# Mutating a minibinder against a phBC6A51-type homeodomain protein

The target was a homeodomain phBC6A51-type domain-containing protein from Epsilonproteobacteria.

Target sequence: MKTDYEKIAEKLKIGISTLYQWKKTRPELYDFIINSFHITENGNNKKTDIKKELCKYLEDLTQEELELYYHEIKARALRKKIG

Starting binder: SEAERDEAISELVDNAVDSFEKAIKKVSKPSKESPDSIKKRLRSKLKTALKRAIKADLGGAEDGGESPDALREDADAFKEVNALSKIAAELSNS

This is the structural model for those sequences.
């Protein structure tokens, strides 16, 4: 399991040594990054959960509505695959 | 690439500012600065400050690019948003 520091460095595309340097040289920036990482993990993981959330809404649809959206999504996916 | 990093910076800053909506509204009331004005100011200052820090410290710092006034302004911006984060945590616990 990656550490919080490794995840942060990967997200910002910096070396982990740069992040450790900031704790000493730019403490306010360091604090912002650590606090923001918590926010990103907890508040904005919606992008990774969108499929799950969409499935919840699909449960309330009629069969006709499901078929309409299925065909529309399939057509868009095939068009994207073809180019 | 630099473009990919700029996008990651923007996403991080925007998400942070948006997540502090209640805290921003709380400080907006006594300051008389609108929540939208606070968000716009913080987004701009934080993105600029983060880009400046990365440019200065990430390999090949050609000219440094940091004045004493810029460093102070950047530290103040991070200090302000860190205070908002503390307020947001207090609101969640109350």
């Amino acid at each position: 399991m990656k550490t919080d520091y490794e995840k942060i460095a990967e997200k910002l595309k910096i070396g982990i040594s740069t992040l450790y340097q900031w704790k000493k040289t730019r403490p306010e920036l360091y604090d912002f990054i650590i606090n923001s990482f918590h926010i990103t993990e907890n508040g904005n993981n919606k992008k990774t959960d969108i499929k799950k959330e969409l499935c919840k809404y699909l449960e309330d649809l009629t069969q006709e509505e499901l078929e309409l959206y299925y065909h529309e999504i399939k057509a868009r996916a095939l068009r994207k695959k073809i180019g | 690439s630099e473009a990919e990093r700029d996008e990651a910076i923007s996403e991080l800053v925007d998400n942070a500012v948006d997540s502090f909506e209640k805290a921003i509204k709380k400080v907006s009331k006594p300051s008389k600065e609108s929540p939208d004005s606070i968000k716009k100011r913080l987004r701009s200052k934080l993105k600029t400050a983060l880009k400046r820090a990365i440019k200065a410290d990430l390999g090949g710092a050609e000219d440094g690019g940091e004045s004493p006034d810029a460093l102070r302004e950047d530290a103040d911006a991070f200090k302000e948003v860190n205070a908002l984060s503390k307020i947001a945590a207090e609101l969640s616990n109350s």

All structures and binding effects were predicted by computer, and none was measured.

## Mutant 1: F78Y

F78Y added a hydroxyl to a ring in binder helix 3 that lay against target E28, L29 and F32. Computed binding went down, and the starting design remained the reference. The mutant could not be placed reliably on the target, perhaps because a polar group suited this largely hydrophobic site poorly.

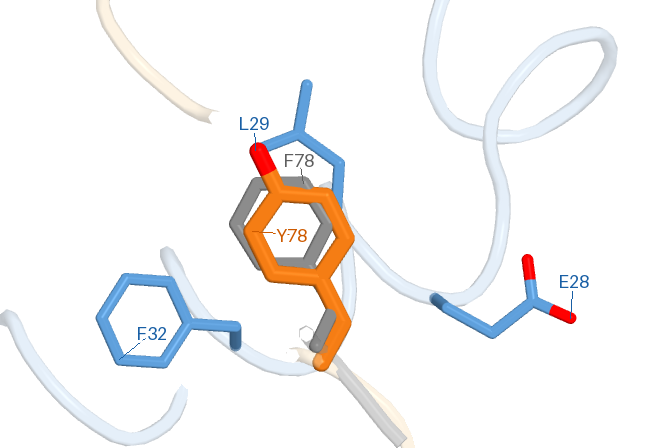
F78Y beside target E28, L29 and F32, with the old side chain gray, the new one orange and target residues blue. Throughout, dashed lines are the polar contacts of just the one model drawn; only those that persist from model to model count as bonds in the text.

## Mutant 2: A75I

A75I enlarged a helix 3 alanine that grazed target E28. Computed binding held about level, and the mutation was dropped. Isoleucine rested against target E28, but a hydrocarbon probably gained little from a charged partner.

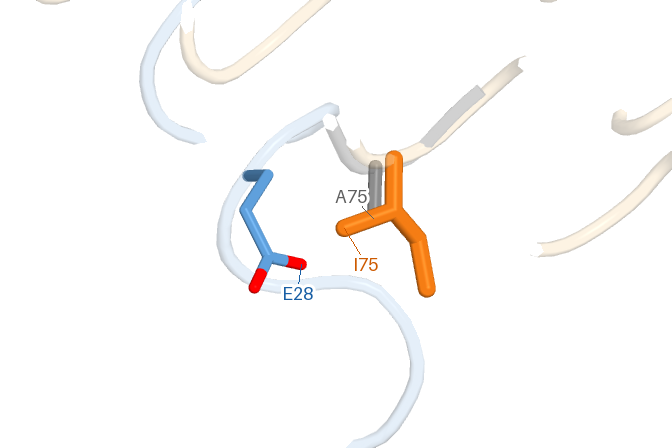
A75I beside target E28.

## Mutant 3: K22L

K22L replaced a helix 1 lysine that had no lasting contact with the target. Computed binding went up sharply, making this the reference.

Leucine also stayed off the interface. Elsewhere, binder E11 gained a salt bridge to target K11 and contact with T40, and binder L12 met target L12, while binder L50 and E66 lost contacts. The benefit was presumably indirect, with leucine perhaps steadying the helix or the bundle.

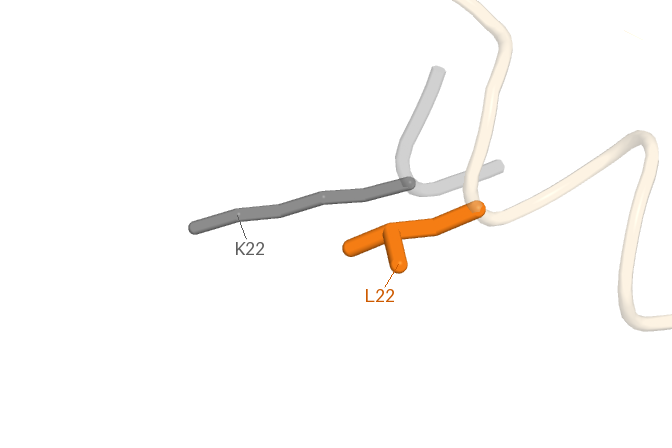
K22L, with no target residue near enough to draw.

## Mutant 4: E4Q, I9P, A16G

E4Q changed a loop residue salt-bridged to target K13. In helix 1, I9P replaced a residue brushing target L12, and A16G removed a methyl resting on target F32. Computed binding went down steeply, and the set was discarded. No dependable complex emerged. Proline and glycine both tend to destabilize helices, so helix 1 may have suffered.

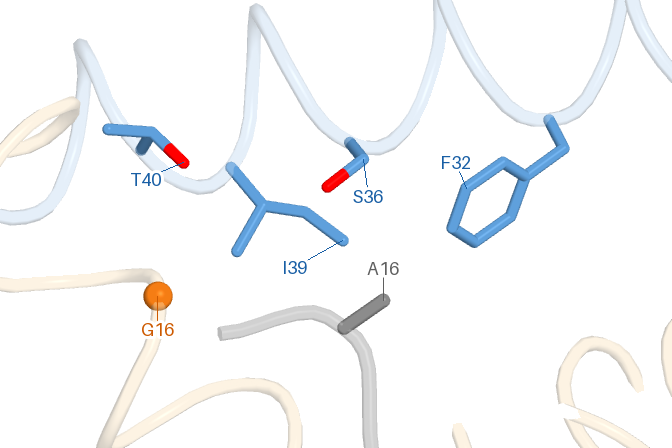
A16G overlaid on the earlier pose, with target F32, S36, I39 and T40.

## Mutant 5: A3K, L12Y, K25R, P30K

L12Y replaced a helix 1 leucine that touched target K11, L12, S36 and F37 and hydrogen-bonded through its backbone to S36. A3K in the loop, and K25R and P30K in helix 1, changed residues off the interface. Computed binding went up, and all four mutations entered the reference.

Tyrosine kept contact with target K11 and L12 and reached I33, hydrogen-bonding to its backbone. The other new residues made no stable contacts. The ring may have helped, but so might removing a helical proline.

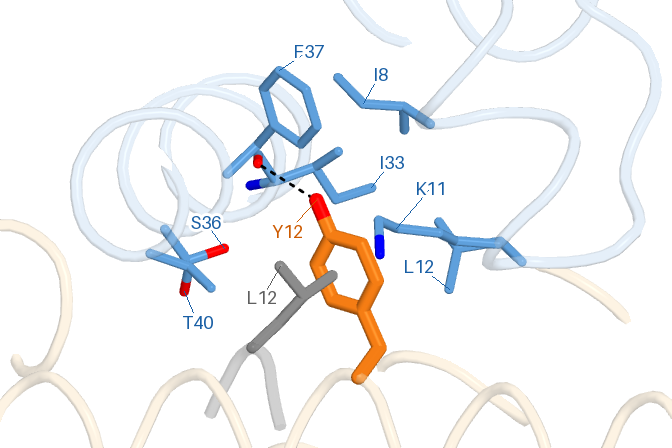
L12Y among target residues including K11, L12, I33, S36 and F37.

## Mutant 6: F20W, L50F, L58F

F20W enlarged a helix 1 residue lying on target S36 and I39. In helix 2, L50F replaced a leucine that in this reference touched target W22 and L29, and L58F one that touched target I14. The set sent computed binding far down and was not kept.

Each larger ring reached more of the target, with binder F50 adding target L12, F32 and I33. However, binder R5 and S85 lost hydrogen bonds, and binder I54 left target I14. The added bulk may have unseated the helices.

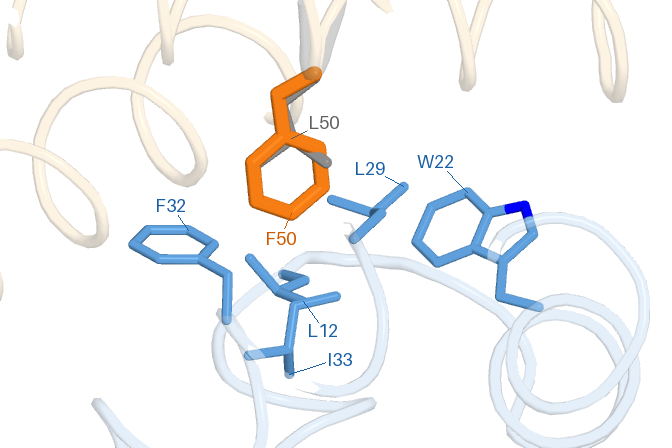
L50F with target L12, W22, L29, F32 and I33.

## Mutant 7: S94N

S94N changed the binder's last residue, which lay off the interface. Computed binding barely moved, so the reference stood. Asparagine found no partner on the target either, which probably explained the indifference.

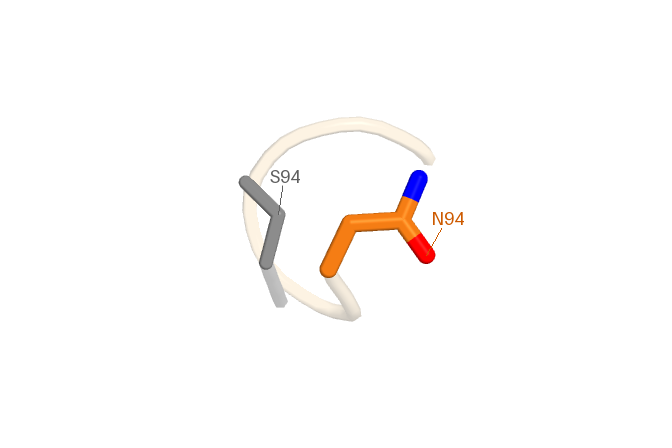
S94N, with no target residue within drawing range.

## Mutant 8: Y12V, L58K, V81A

Y12V removed the ring on target K11, L12 and I33. L58K put a charge where leucine met target I14, and V81A trimmed a helix 3 contact with target F32. Computed binding went down by a wide margin, and nothing was retained.

Binder V12 touched only target F37, binder K58 merely skimmed target K13, and binder A81 still met target F32. Valine may have been too short to replace tyrosine, although its effect was not isolated.

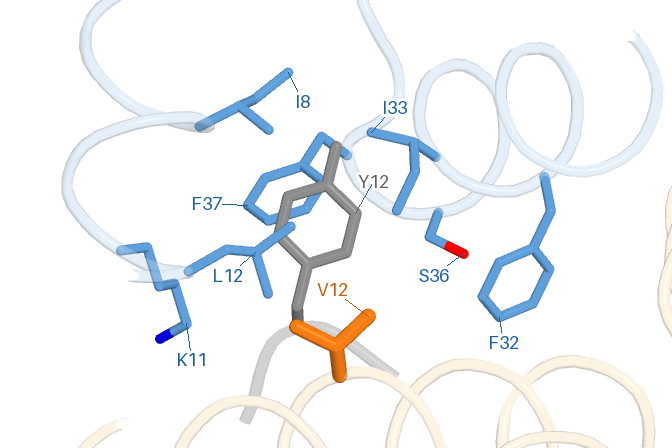
Y12V with target residues including K11, L12, I33 and F37.

## Mutant 9: E4Y, A8D, A75H

E4Y changed a loop contact with target K13, A8D a helix 1 alanine against target L12 and K13, and A75H the alanine grazing target E28. Together they brought computed binding down, leaving the reference in place.

Binder D8 formed a salt bridge with target K13, and binder H75 a hydrogen bond with target E28. Binder Y4 disengaged, however, and binder L50 and K79 lost packing. The new polar pairs may not have repaid those losses and the cost of shedding water.

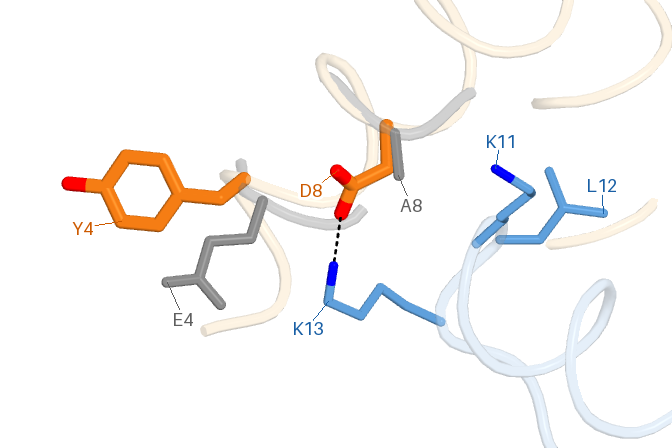
A8D and E4Y near target K11, L12 and K13.

## Mutant 10: Y12L, L58T, A75V

Y12L restored leucine where tyrosine touched target K11, L12 and I33. L58T altered the contact with target I14, and A75V the faint one with target E28. Computed binding was essentially unchanged, and the set was not adopted.

Binder L12 returned to target S36 and F37, binder T58 kept target I14, and binder V75 leaned on target E28. Tyrosine's hydrogen bond therefore seemed dispensable, at least in this combination.

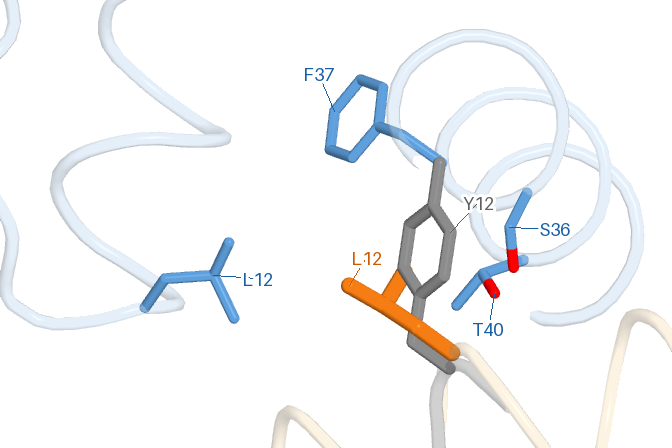
Y12L with target L12, S36, F37 and T40, the old binder overlaid on the new pose.

## Mutant 11: E4S, L50V, A88I

E4S shortened the loop residue on target K13, and L50V the leucine on target W22 and L29. A88I enlarged a helix 3 alanine just within reach of target I39. Computed binding went up, and this mutant became the reference.

Binder I88 settled against target I39, binder V50 and V13 both met target F32, and binder S4 only brushed target K13. Better hydrophobic fit was a plausible cause, though no single mutation could be credited.

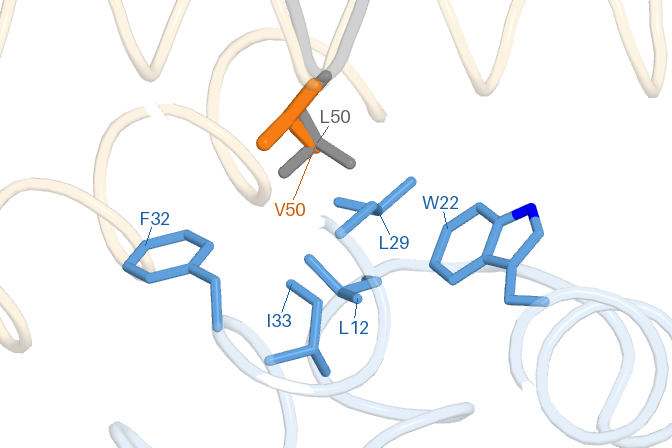
L50V with target L12, W22, L29, F32 and I33.

## Mutant 12: S4E, R5Q, A8W, N82R

S4E, R5Q and A8W changed residues around target K13, whose backbone was hydrogen-bonded to binder R5. N82R replaced a helix 3 asparagine that touched target D31 and F32 and bonded to the backbone of E28 and F32. Computed binding went down heavily, and the reference was kept.

Binder E4 made a salt bridge to target K13, binder Q5 bonded to the backbone of target L12, and binder W8 lay on target K11 and K13. Binder R82 hardly reached target E28, and binder Y12 lost target I33. Losing asparagine's backbone bonds was a likely contributor.

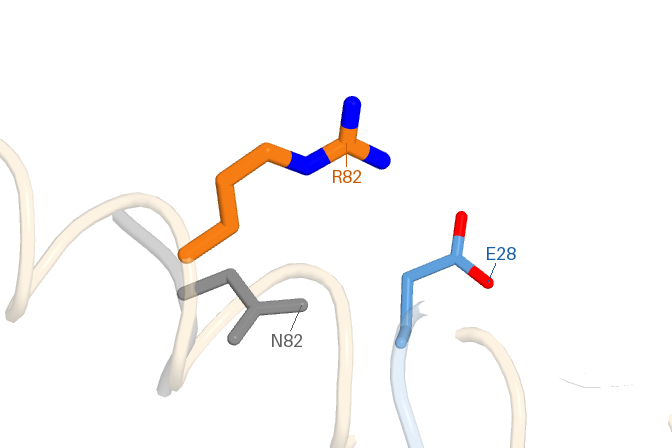
N82R near target E28, the old binder overlaid on the new pose.

## Mutant 13: L58E

L58E made an acid of a helix 2 leucine that now only skirted target I14 and T18. There was little change in computed binding, and leucine stayed. Glutamate made no lasting contact, suggesting that this edge position contributed little.

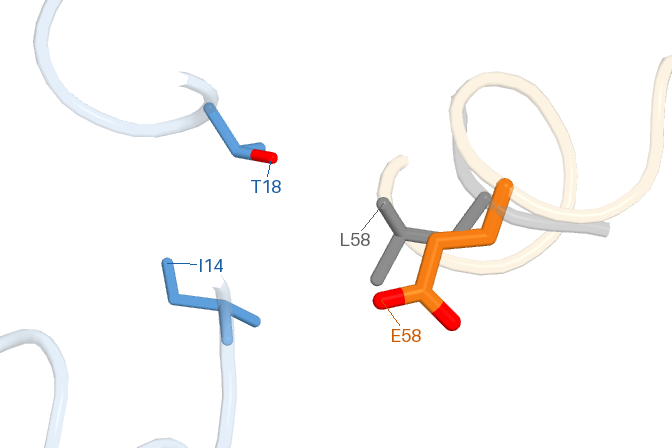
L58E near target I14 and T18.

## Mutant 14: E2H, R5K, Y12F, I54V

E2H changed a loop residue grazing target K13, and R5K the arginine bonded to that residue's backbone. Y12F altered the tyrosine bonded to target I33, and I54V shortened a helix 2 contact with target I14 and W22. Computed binding stayed about where it was, and the reference stood.

Both hydrogen bonds disappeared, and binder V54 kept only target W22. Binder F12 preserved the ring's packing and added target F32, so packing probably mattered more there than the hydroxyl.

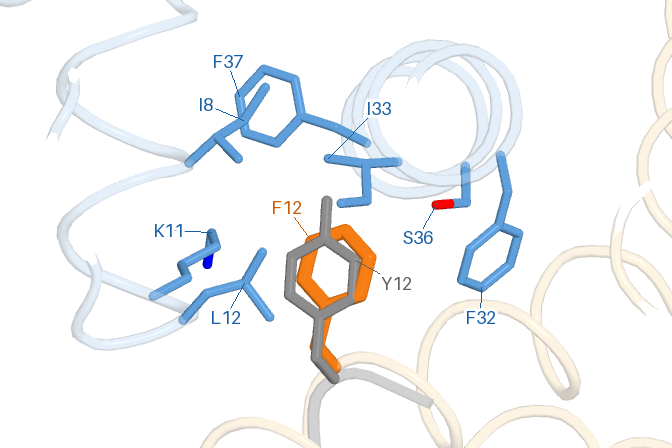
Y12F with target residues including K11, L12, F32 and I33.

## Mutant 15: K3R

K3R exchanged a loop lysine whose backbone was now hydrogen-bonded to target K13. Computed binding was about flat, and lysine was retained. Arginine made the same bond, as expected of a main-chain interaction.

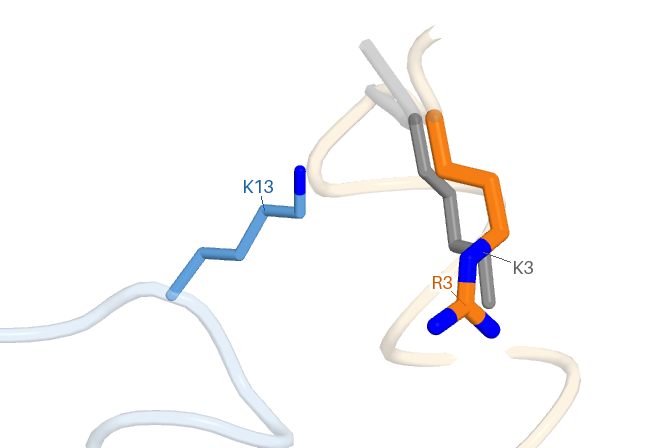
K3R beside target K13.

## Mutant 16: I9K, F20T, N82I

I9K charged a residue brushing target L12, and F20T removed the ring on target S36 and I39. N82I replaced the amide bonded to the backbone of target E28 and F32. Computed binding went far down, and the set was dropped. The binder's placement was too uncertain to read contacts from. Isoleucine's side chain cannot hydrogen-bond and threonine covers less surface than phenylalanine, so either could have contributed.

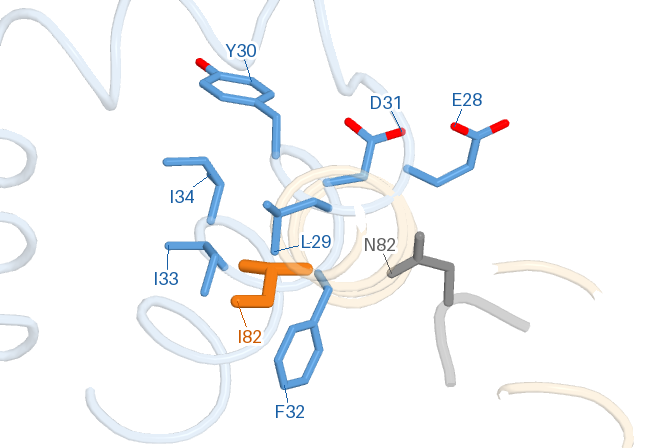
N82I overlaid on the earlier pose, with target E28 through I34.

## Mutant 17: Y12F, S19W, D57E, N82R

Y12F altered the ring bonded to target I33, and S19W enlarged a helix 1 serine on target T40. D57E lengthened a helix 2 aspartate that hydrogen-bonded to target W22 and formed a salt bridge with R26. N82R replaced the amide bonded to target E28 and F32. Computed binding went down sharply, and none was carried forward.

Binder F12 remained well packed, and binder W19 reached target I39 and G43. Binder E57 lost both polar partners and touched target T18, while binder R82 traded the backbone bonds for a salt bridge with target D31. Since Y12F had been tolerated earlier, these lost polar contacts were likelier causes.

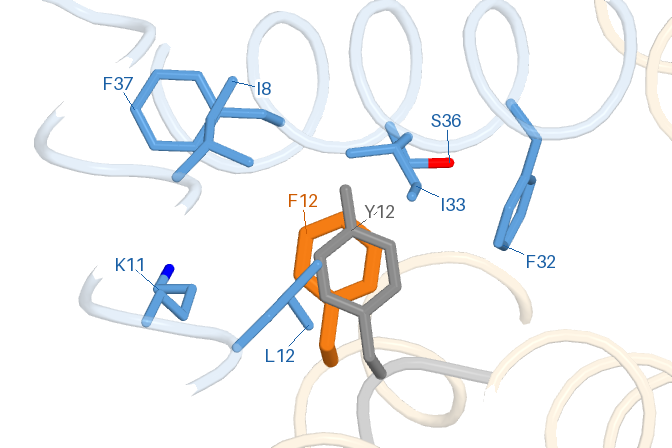
Y12F with target residues including L12, F32, I33, S36 and F37.

## The final design

Mutant 11 was the best overall, carrying A3K, E4S, L12Y, K22L, K25R, P30K, L50V and A88I. Its computed binding was far above the start, and its interface was predicted with confidence.

Final binder: SEKSRDEAISEYVDNAVDSFELAIRKVSKKSKESPDSIKKRLRSKLKTAVKRAIKADLGGAEDGGESPDALREDADAFKEVNALSKIIAELSNS

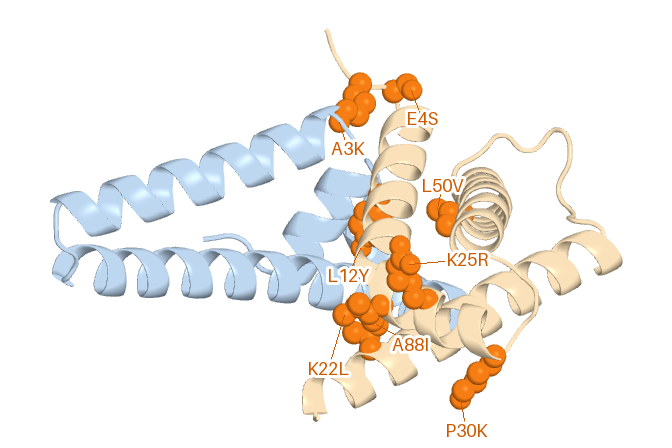
The final complex, with the target pale blue, the binder pale orange and side chains that differ from the start as orange spheres.

## What this target wants from a binder

The predictions favored hydrophobic cover around target F32, supplied by binder V13, A16, L46, V50, F78 and V81. Binder F20 and I88 covered target I39, and binder I54 met target I14 and W22. Binder position 12 accepted tyrosine, phenylalanine or leucine. Away from the interface, leucine at binder position 22 gave a large predicted gain on its own.

The favored designs also kept two short polar side chains: binder D57 for target W22 and R26, and binder N82 for the backbone of target E28 and F32. Binder positions 3, 58, 75 and 94 tolerated the single changes tried.

The predictions disfavored tyrosine at binder position 78. Less certainly, because these came in combinations, they disfavored proline or glycine in helix 1's contact face, larger rings at 20 and 50, valine at 12, and replacement of D57 or N82. Extra contacts or salt bridges did not reliably raise computed binding when existing ones were lost.